# A nanobody against a Parafrankia colletiae carrier domain

A phenylalanine with an arginine on either side marks one helix of this site, placing an aromatic ring amid positive charge. The target was a carrier domain-containing protein from Parafrankia colletiae, and the binder was a nanobody. All structures were modelled, and each mutation's effect on binding was assessed by computation, not experiment.

Target sequence: MPSTPDGPAAGTLTEEALIQIWARVLDRPDIRAGDDFFQVGGHSLLAIRLVREIQAQLNVKISIRTLFRAPMTADLALVIDQASAER

Starting nanobody: QVQLQESGGGLVQAGGSLRLSCAASGRGFTEYVMGWYRQAPGKERELVATIDDDGYTYYADSVRGRFTIARDNAKNTVYLQMNSLNPEDTAVYYCNALGDDATDEREGNYWGQGTQVTVSS

Residues are numbered sequentially along each chain, without an antibody numbering scheme. Every mutation was in the binder, and each variant was compared with the parent sequence, meaning the best design up to that point.

## Around the target's R65, F68 and R69

D52W with D53Y, both in CDR2, was predicted to weaken binding greatly. The aspartates had formed salt bridges with target R69 and R65, respectively. W52 instead lay against target I64 and F68, and Y53 against R65. The pose shifted, and binder V33, L47 and T50 lost aromatic contacts, suggesting that bulky rings were a poor substitute for charge pairing.

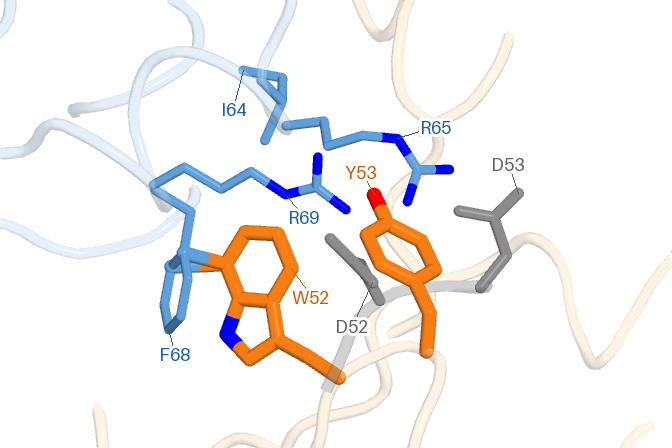
D52W and D53Y near target I64, R65, F68 and R69, with old side chains in gray, new ones in orange and target residues in blue. Dashes in these pictures mark polar contacts in a single prediction; the text counts only contacts that most of the models share.

V33I with D100E was superior by the score and became the parent sequence. In CDR1, I33 kept valine's contacts with target R65 and F68 and also reached I64. In CDR3, E100 still hydrogen-bonded to the target backbone, while adding packing on S63 and I64 and a salt bridge to R65. An extra carbon probably improved the reach of one or both side chains.

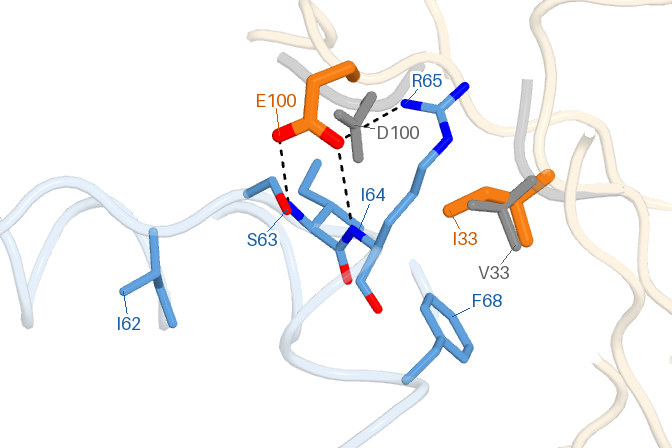
V33I and D100E beside target S63, I64, R65 and F68.

Y56Q with N96Y was expected to reduce affinity sharply. Y56 in CDR2 had rested on target R69, while N96 in CDR3 only grazed target S44. The variant could not be placed reliably on the target, so its contacts offered no explanation.

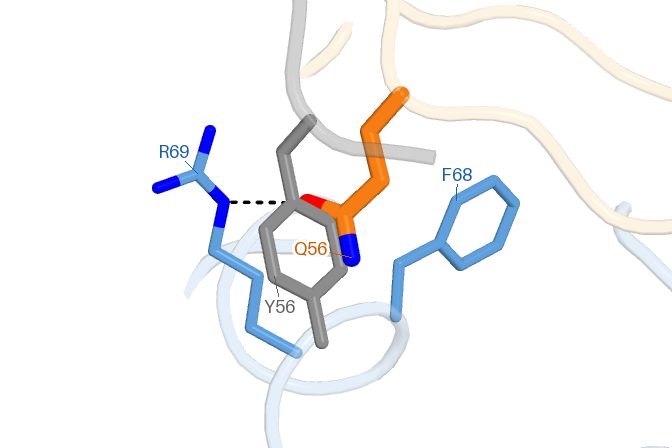
Y56Q with target F68 and R69.

I33A alone was far inferior by the score. Isoleucine had touched target I64, R65 and F68, whereas alanine made no lasting contact. A methyl group was probably too short to reach this largely nonpolar patch.

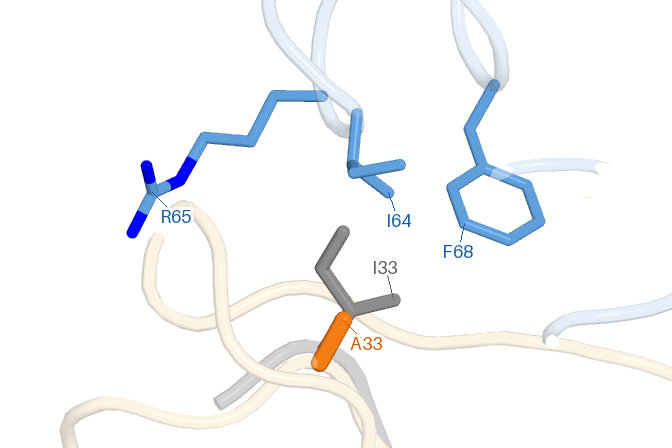
I33A facing target I64, R65 and F68.

## CDR1 and CDR3 near the target's I48 and I64

Predicted binding weakened with Y32I and A102Y. Unlike the tyrosine it replaced, I32 engaged target I64 and R65, but neighboring I33 lost R65. Y102 touched target I48, just as alanine had. New polar contacts elsewhere apparently did not make up for the losses, which included binder D61's backbone bond to target Q39.

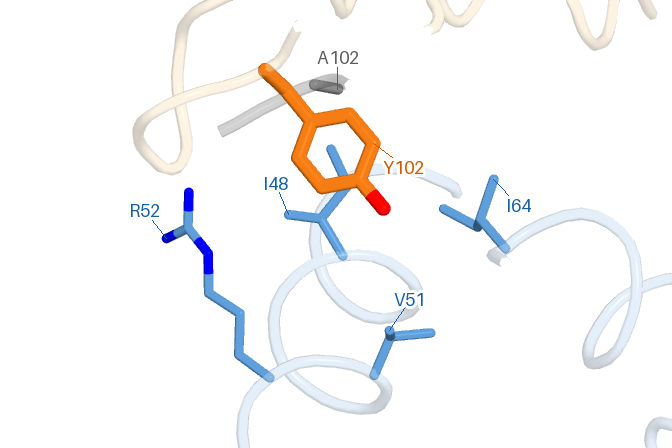
A102Y near target I48, V51, R52 and I64.

I33N with L98V was also expected to reduce affinity. Polar N33 retained only target F68, giving up I64 and R65. In CDR3, V98 kept leucine's partners, target S44, I48, I64 and F68. The clearer loss was at position 33, although the shorter valine may have contributed.

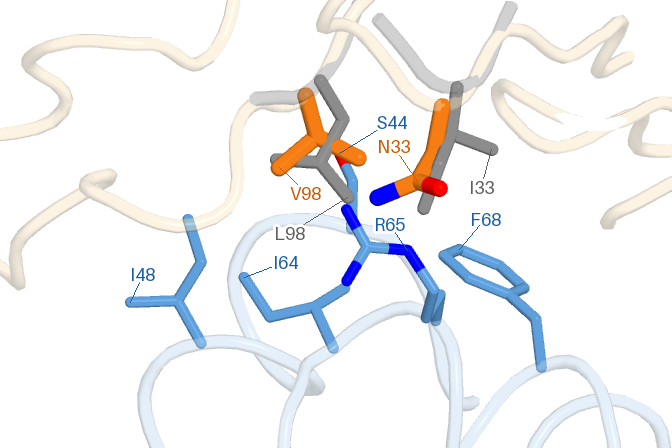
I33N and L98V among target S44, I48, I64, R65 and F68.

N96Y with T103D scored as far inferior. Both original residues were peripheral, with N96 brushing target S44 and T103 brushing I48 and R52. No dependable pose emerged. Both variants carrying N96Y ended this way, which cast suspicion on a large ring there without isolating it.

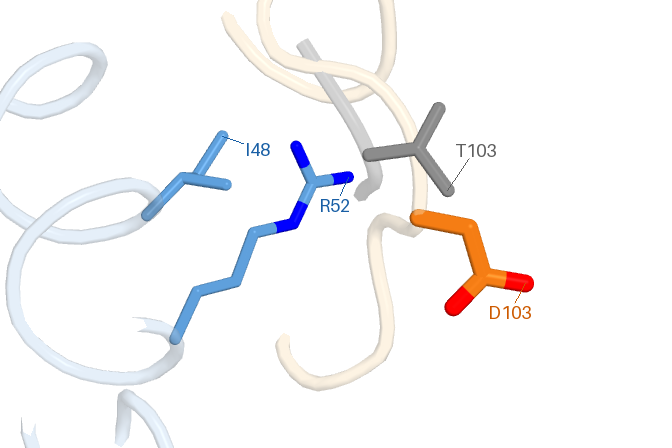
T103D near target I48 and R52.

## The target's D36 to Q39 segment

Y58W, in CDR2, was predicted to strengthen binding and was carried forward. Tyrosine had hydrogen-bonded to target D36 and Q39 and packed against D36, F38 and P71. Tryptophan kept the D36 bond and lay against F38 and Q39. Binder Y59 and D61 gained hydrogen bonds to Q39, and binder D54 regained a salt bridge to target R65. The broader ring may have seated this edge better while still donating a hydrogen bond.

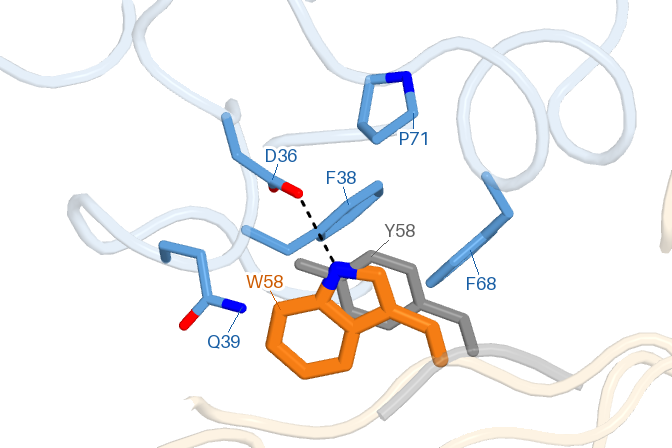
Y58W with target D36, F38, Q39 and P71.

## The target's S44 and the CDR1 and CDR2 contacts

A large drop in affinity was expected from I33Y with N109S. Y33 touched the same target residues as isoleucine, I64, R65 and F68, though binder E100's contacts rearranged nearby. In CDR3, serine lost N109's hydrogen bond to target S44. Either crowding by the ring or the missing bond could have been responsible.

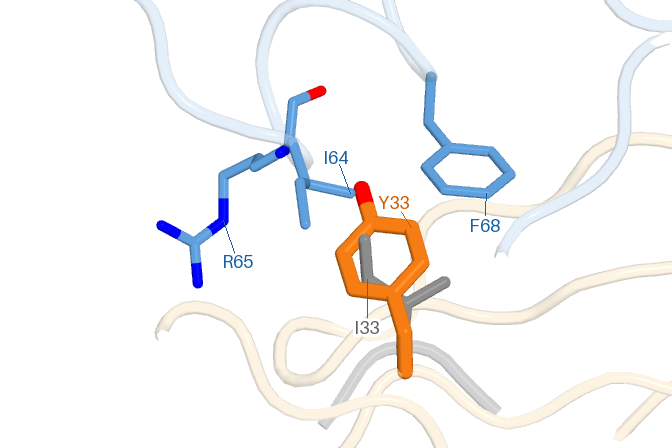
I33Y against target I64, R65 and F68.

D52H with N109E was inferior by the score. H52 exchanged the salt bridge to target R69 for a hydrogen bond and packing on R65 and R69, while binder I33 lost R65. E109 still bonded to target S44. Removing an acid beside the arginines was a plausible cost, though the effect of E109 could not be separated.

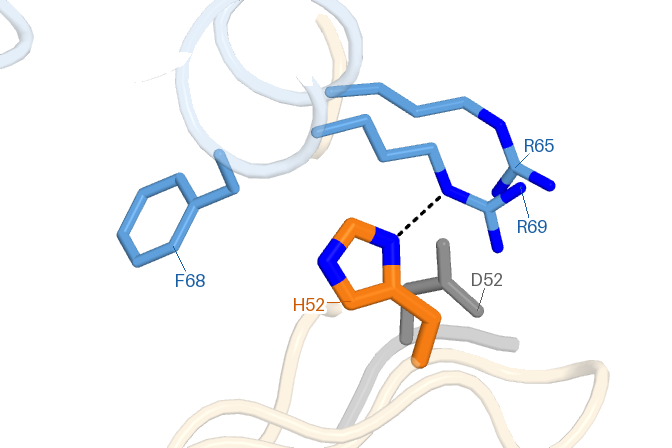
D52H near target R65, F68 and R69.

Y56L with Y59F, both in CDR2, was predicted to weaken binding. L56 still leaned on target R69, and F59 preserved the backbone bond to target Q39. The unchanged contacts did not explain the result, although leucine cannot offer arginine an aromatic face.

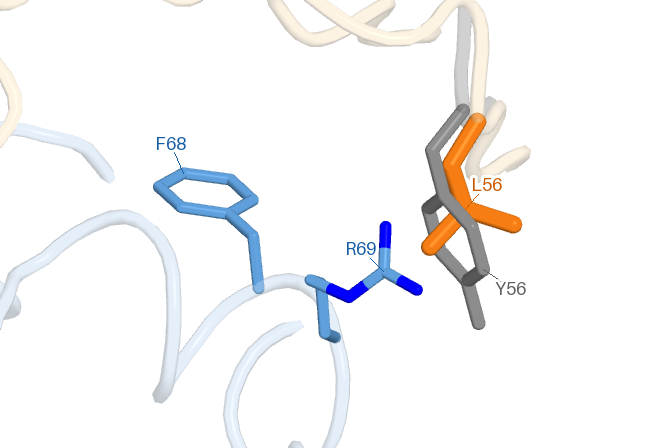
Y56L beside target F68 and R69.

The pairing of W58Y and L98V was expected to lower affinity. Y58 recovered its hydrogen bond to target Q39, but binder D61 lost one to the same residue. V98 matched leucine's contacts with target S44, I48 and I64. The outcome agreed with the earlier preference for tryptophan, leaving valine's share uncertain.

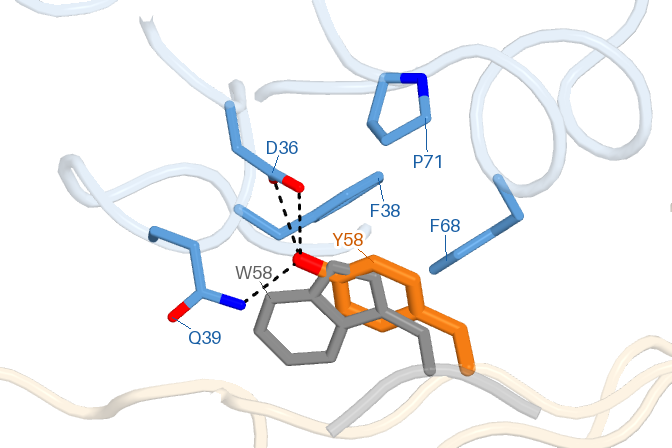
W58Y with target D36, F38, Q39 and P71.

## The target's L45 to R49 helix

D104L with R106G, both in CDR3, was predicted to strengthen binding and became the parent sequence. D104 had scarcely reached target I48, whereas leucine packed against L45, I48 and R49. Binder Y56 also gained a hydrogen bond to the backbone of target R69. Neither arginine nor glycine at 106 held a contact. Covering the nonpolar helix face probably helped, but glycine may also have let the loop settle differently.

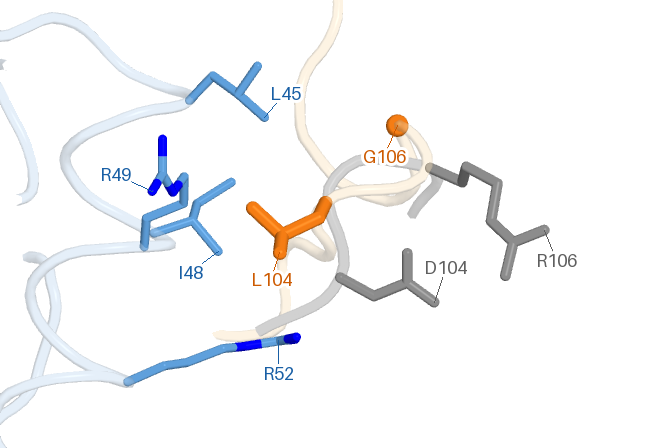
D104L and R106G near target L45, I48, R49 and R52, with the old binder laid onto the new pose.

## Around the target's F38, S44 and F68

I33M with W58F was far inferior by the score. M33 kept target F68 but lost I64 and R65. F58 still lay against target F38 and Q39 but, lacking a hydrogen-bond donor, lost D36. Binder Y56's bond to target R69 disappeared too, so the penalty may have had several sources.

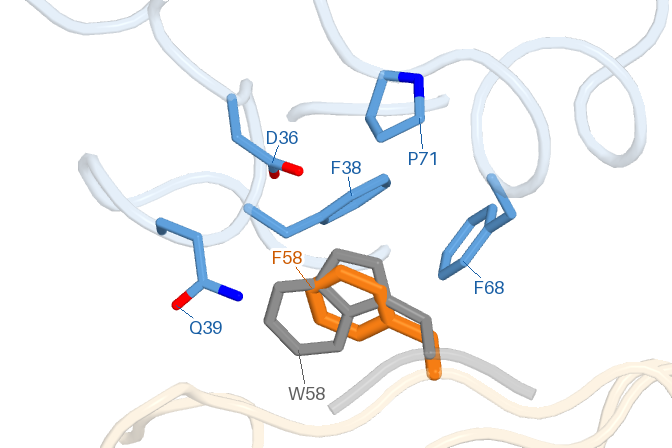
W58F beside target D36, F38 and Q39.

L98F with N109L was expected to reduce affinity. F98 added target A47 to leucine's partners, while L109 traded the hydrogen bond to target S44 for packing on S44 and L45. The added nonpolar contact may not have repaid the lost bond, or the ring may have fitted poorly.

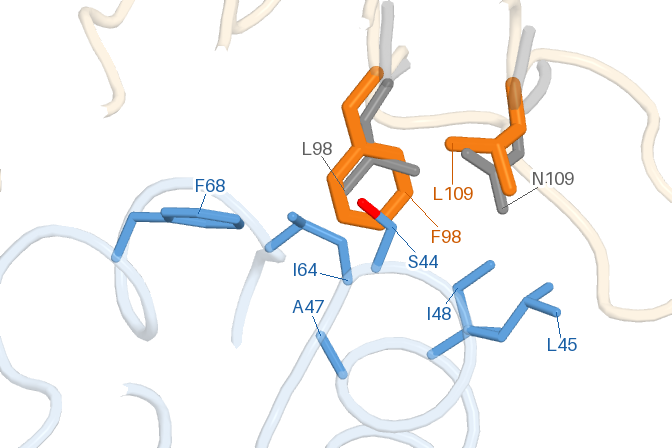
L98F and L109 from N109L among target S44, L45, A47, I48, I64 and F68.

## The target's arginines and the S63 to R65 backbone

D54S left predicted binding essentially unchanged and was not adopted. Serine replaced the salt bridge to target R69 with a hydrogen bond, and binder D53 picked up a bridge to R69. The neighboring CDR2 acids seemed able to cover for this one.

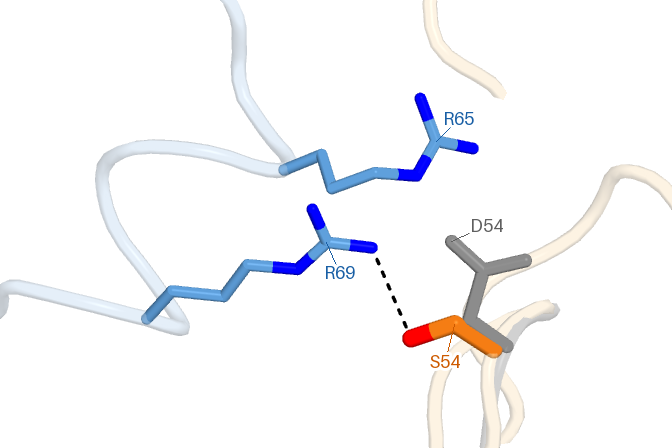
D54S near target R65 and R69.

T50P with D53W, again in CDR2, was inferior by the score. Proline kept threonine's contact with target F68. W53 rested on target R65 without aspartate's salt bridge, although binder D52 formed one instead. The lost charge or proline's backbone constraint could explain the decline.

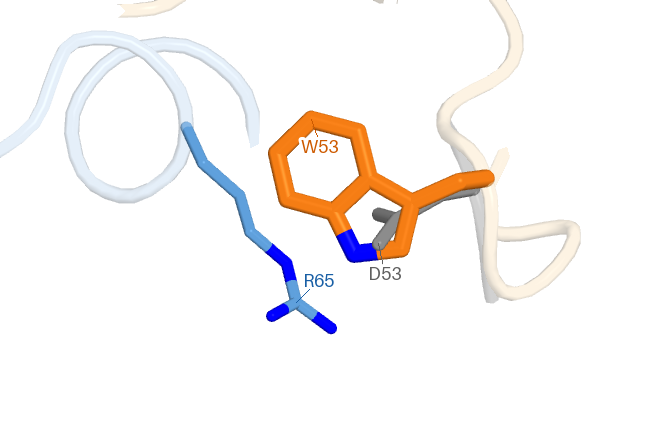
D53W against target R65.

E100A with L104M was predicted to weaken binding. A100 bonded through its backbone to target I64 and R65 and touched R65, but lost glutamate's packing on S63 and I64. M104 only skimmed target I48, where leucine had covered L45, I48 and R49. Reduced packing at both positions was the likely cause.

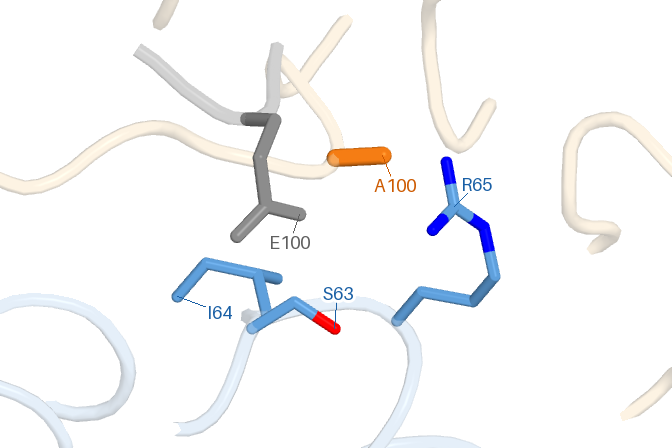
E100A beside target S63, I64 and R65.

## The whole interface

The best design carried V33I, Y58W, D100E, D104L and R106G. It was far superior to the starting nanobody by the score, and its interface was modelled with confidence.

Final nanobody: QVQLQESGGGLVQAGGSLRLSCAASGRGFTEYIMGWYRQAPGKERELVATIDDDGYTWYADSVRGRFTIARDNAKNTVYLQMNSLNPEDTAVYYCNALGEDATLEGEGNYWGQGTQVTVSS

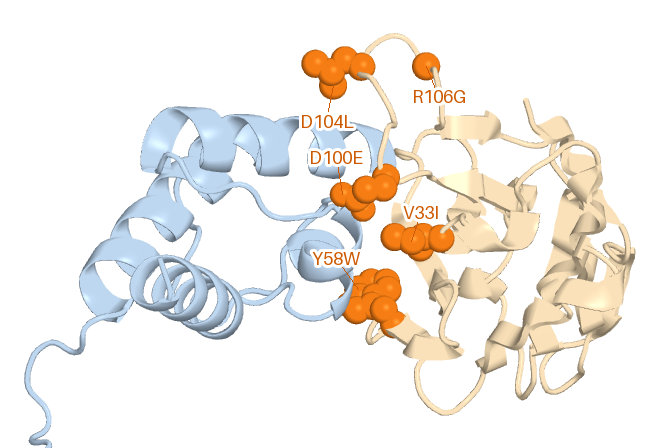
The final complex, with the target in pale blue, the binder in pale orange and side chains that differ from the start as orange spheres.

The predictions favored medium-sized, branched nonpolar side chains at the center: binder I33 against target I64, R65 and F68, L98 against I48, I64 and F68, and L104 along L45, I48 and R49. At binder position 58 they favored tryptophan, which covered target F38 and Q39 while bonding to D36. Around this core, they favored acids at binder 52 and 53 and tyrosine at 56 facing the target's arginines, glutamate at 100 along its S63 to R65 backbone, and asparagine at 109 bonding to its S44. Position 54 tolerated serine.

The clearest change to avoid was shrinking binder I33 to alanine. The predictions also disfavored variants with other replacements for I33, rings in place of the CDR2 acids, or tyrosine at 96, although that evidence came from paired mutations.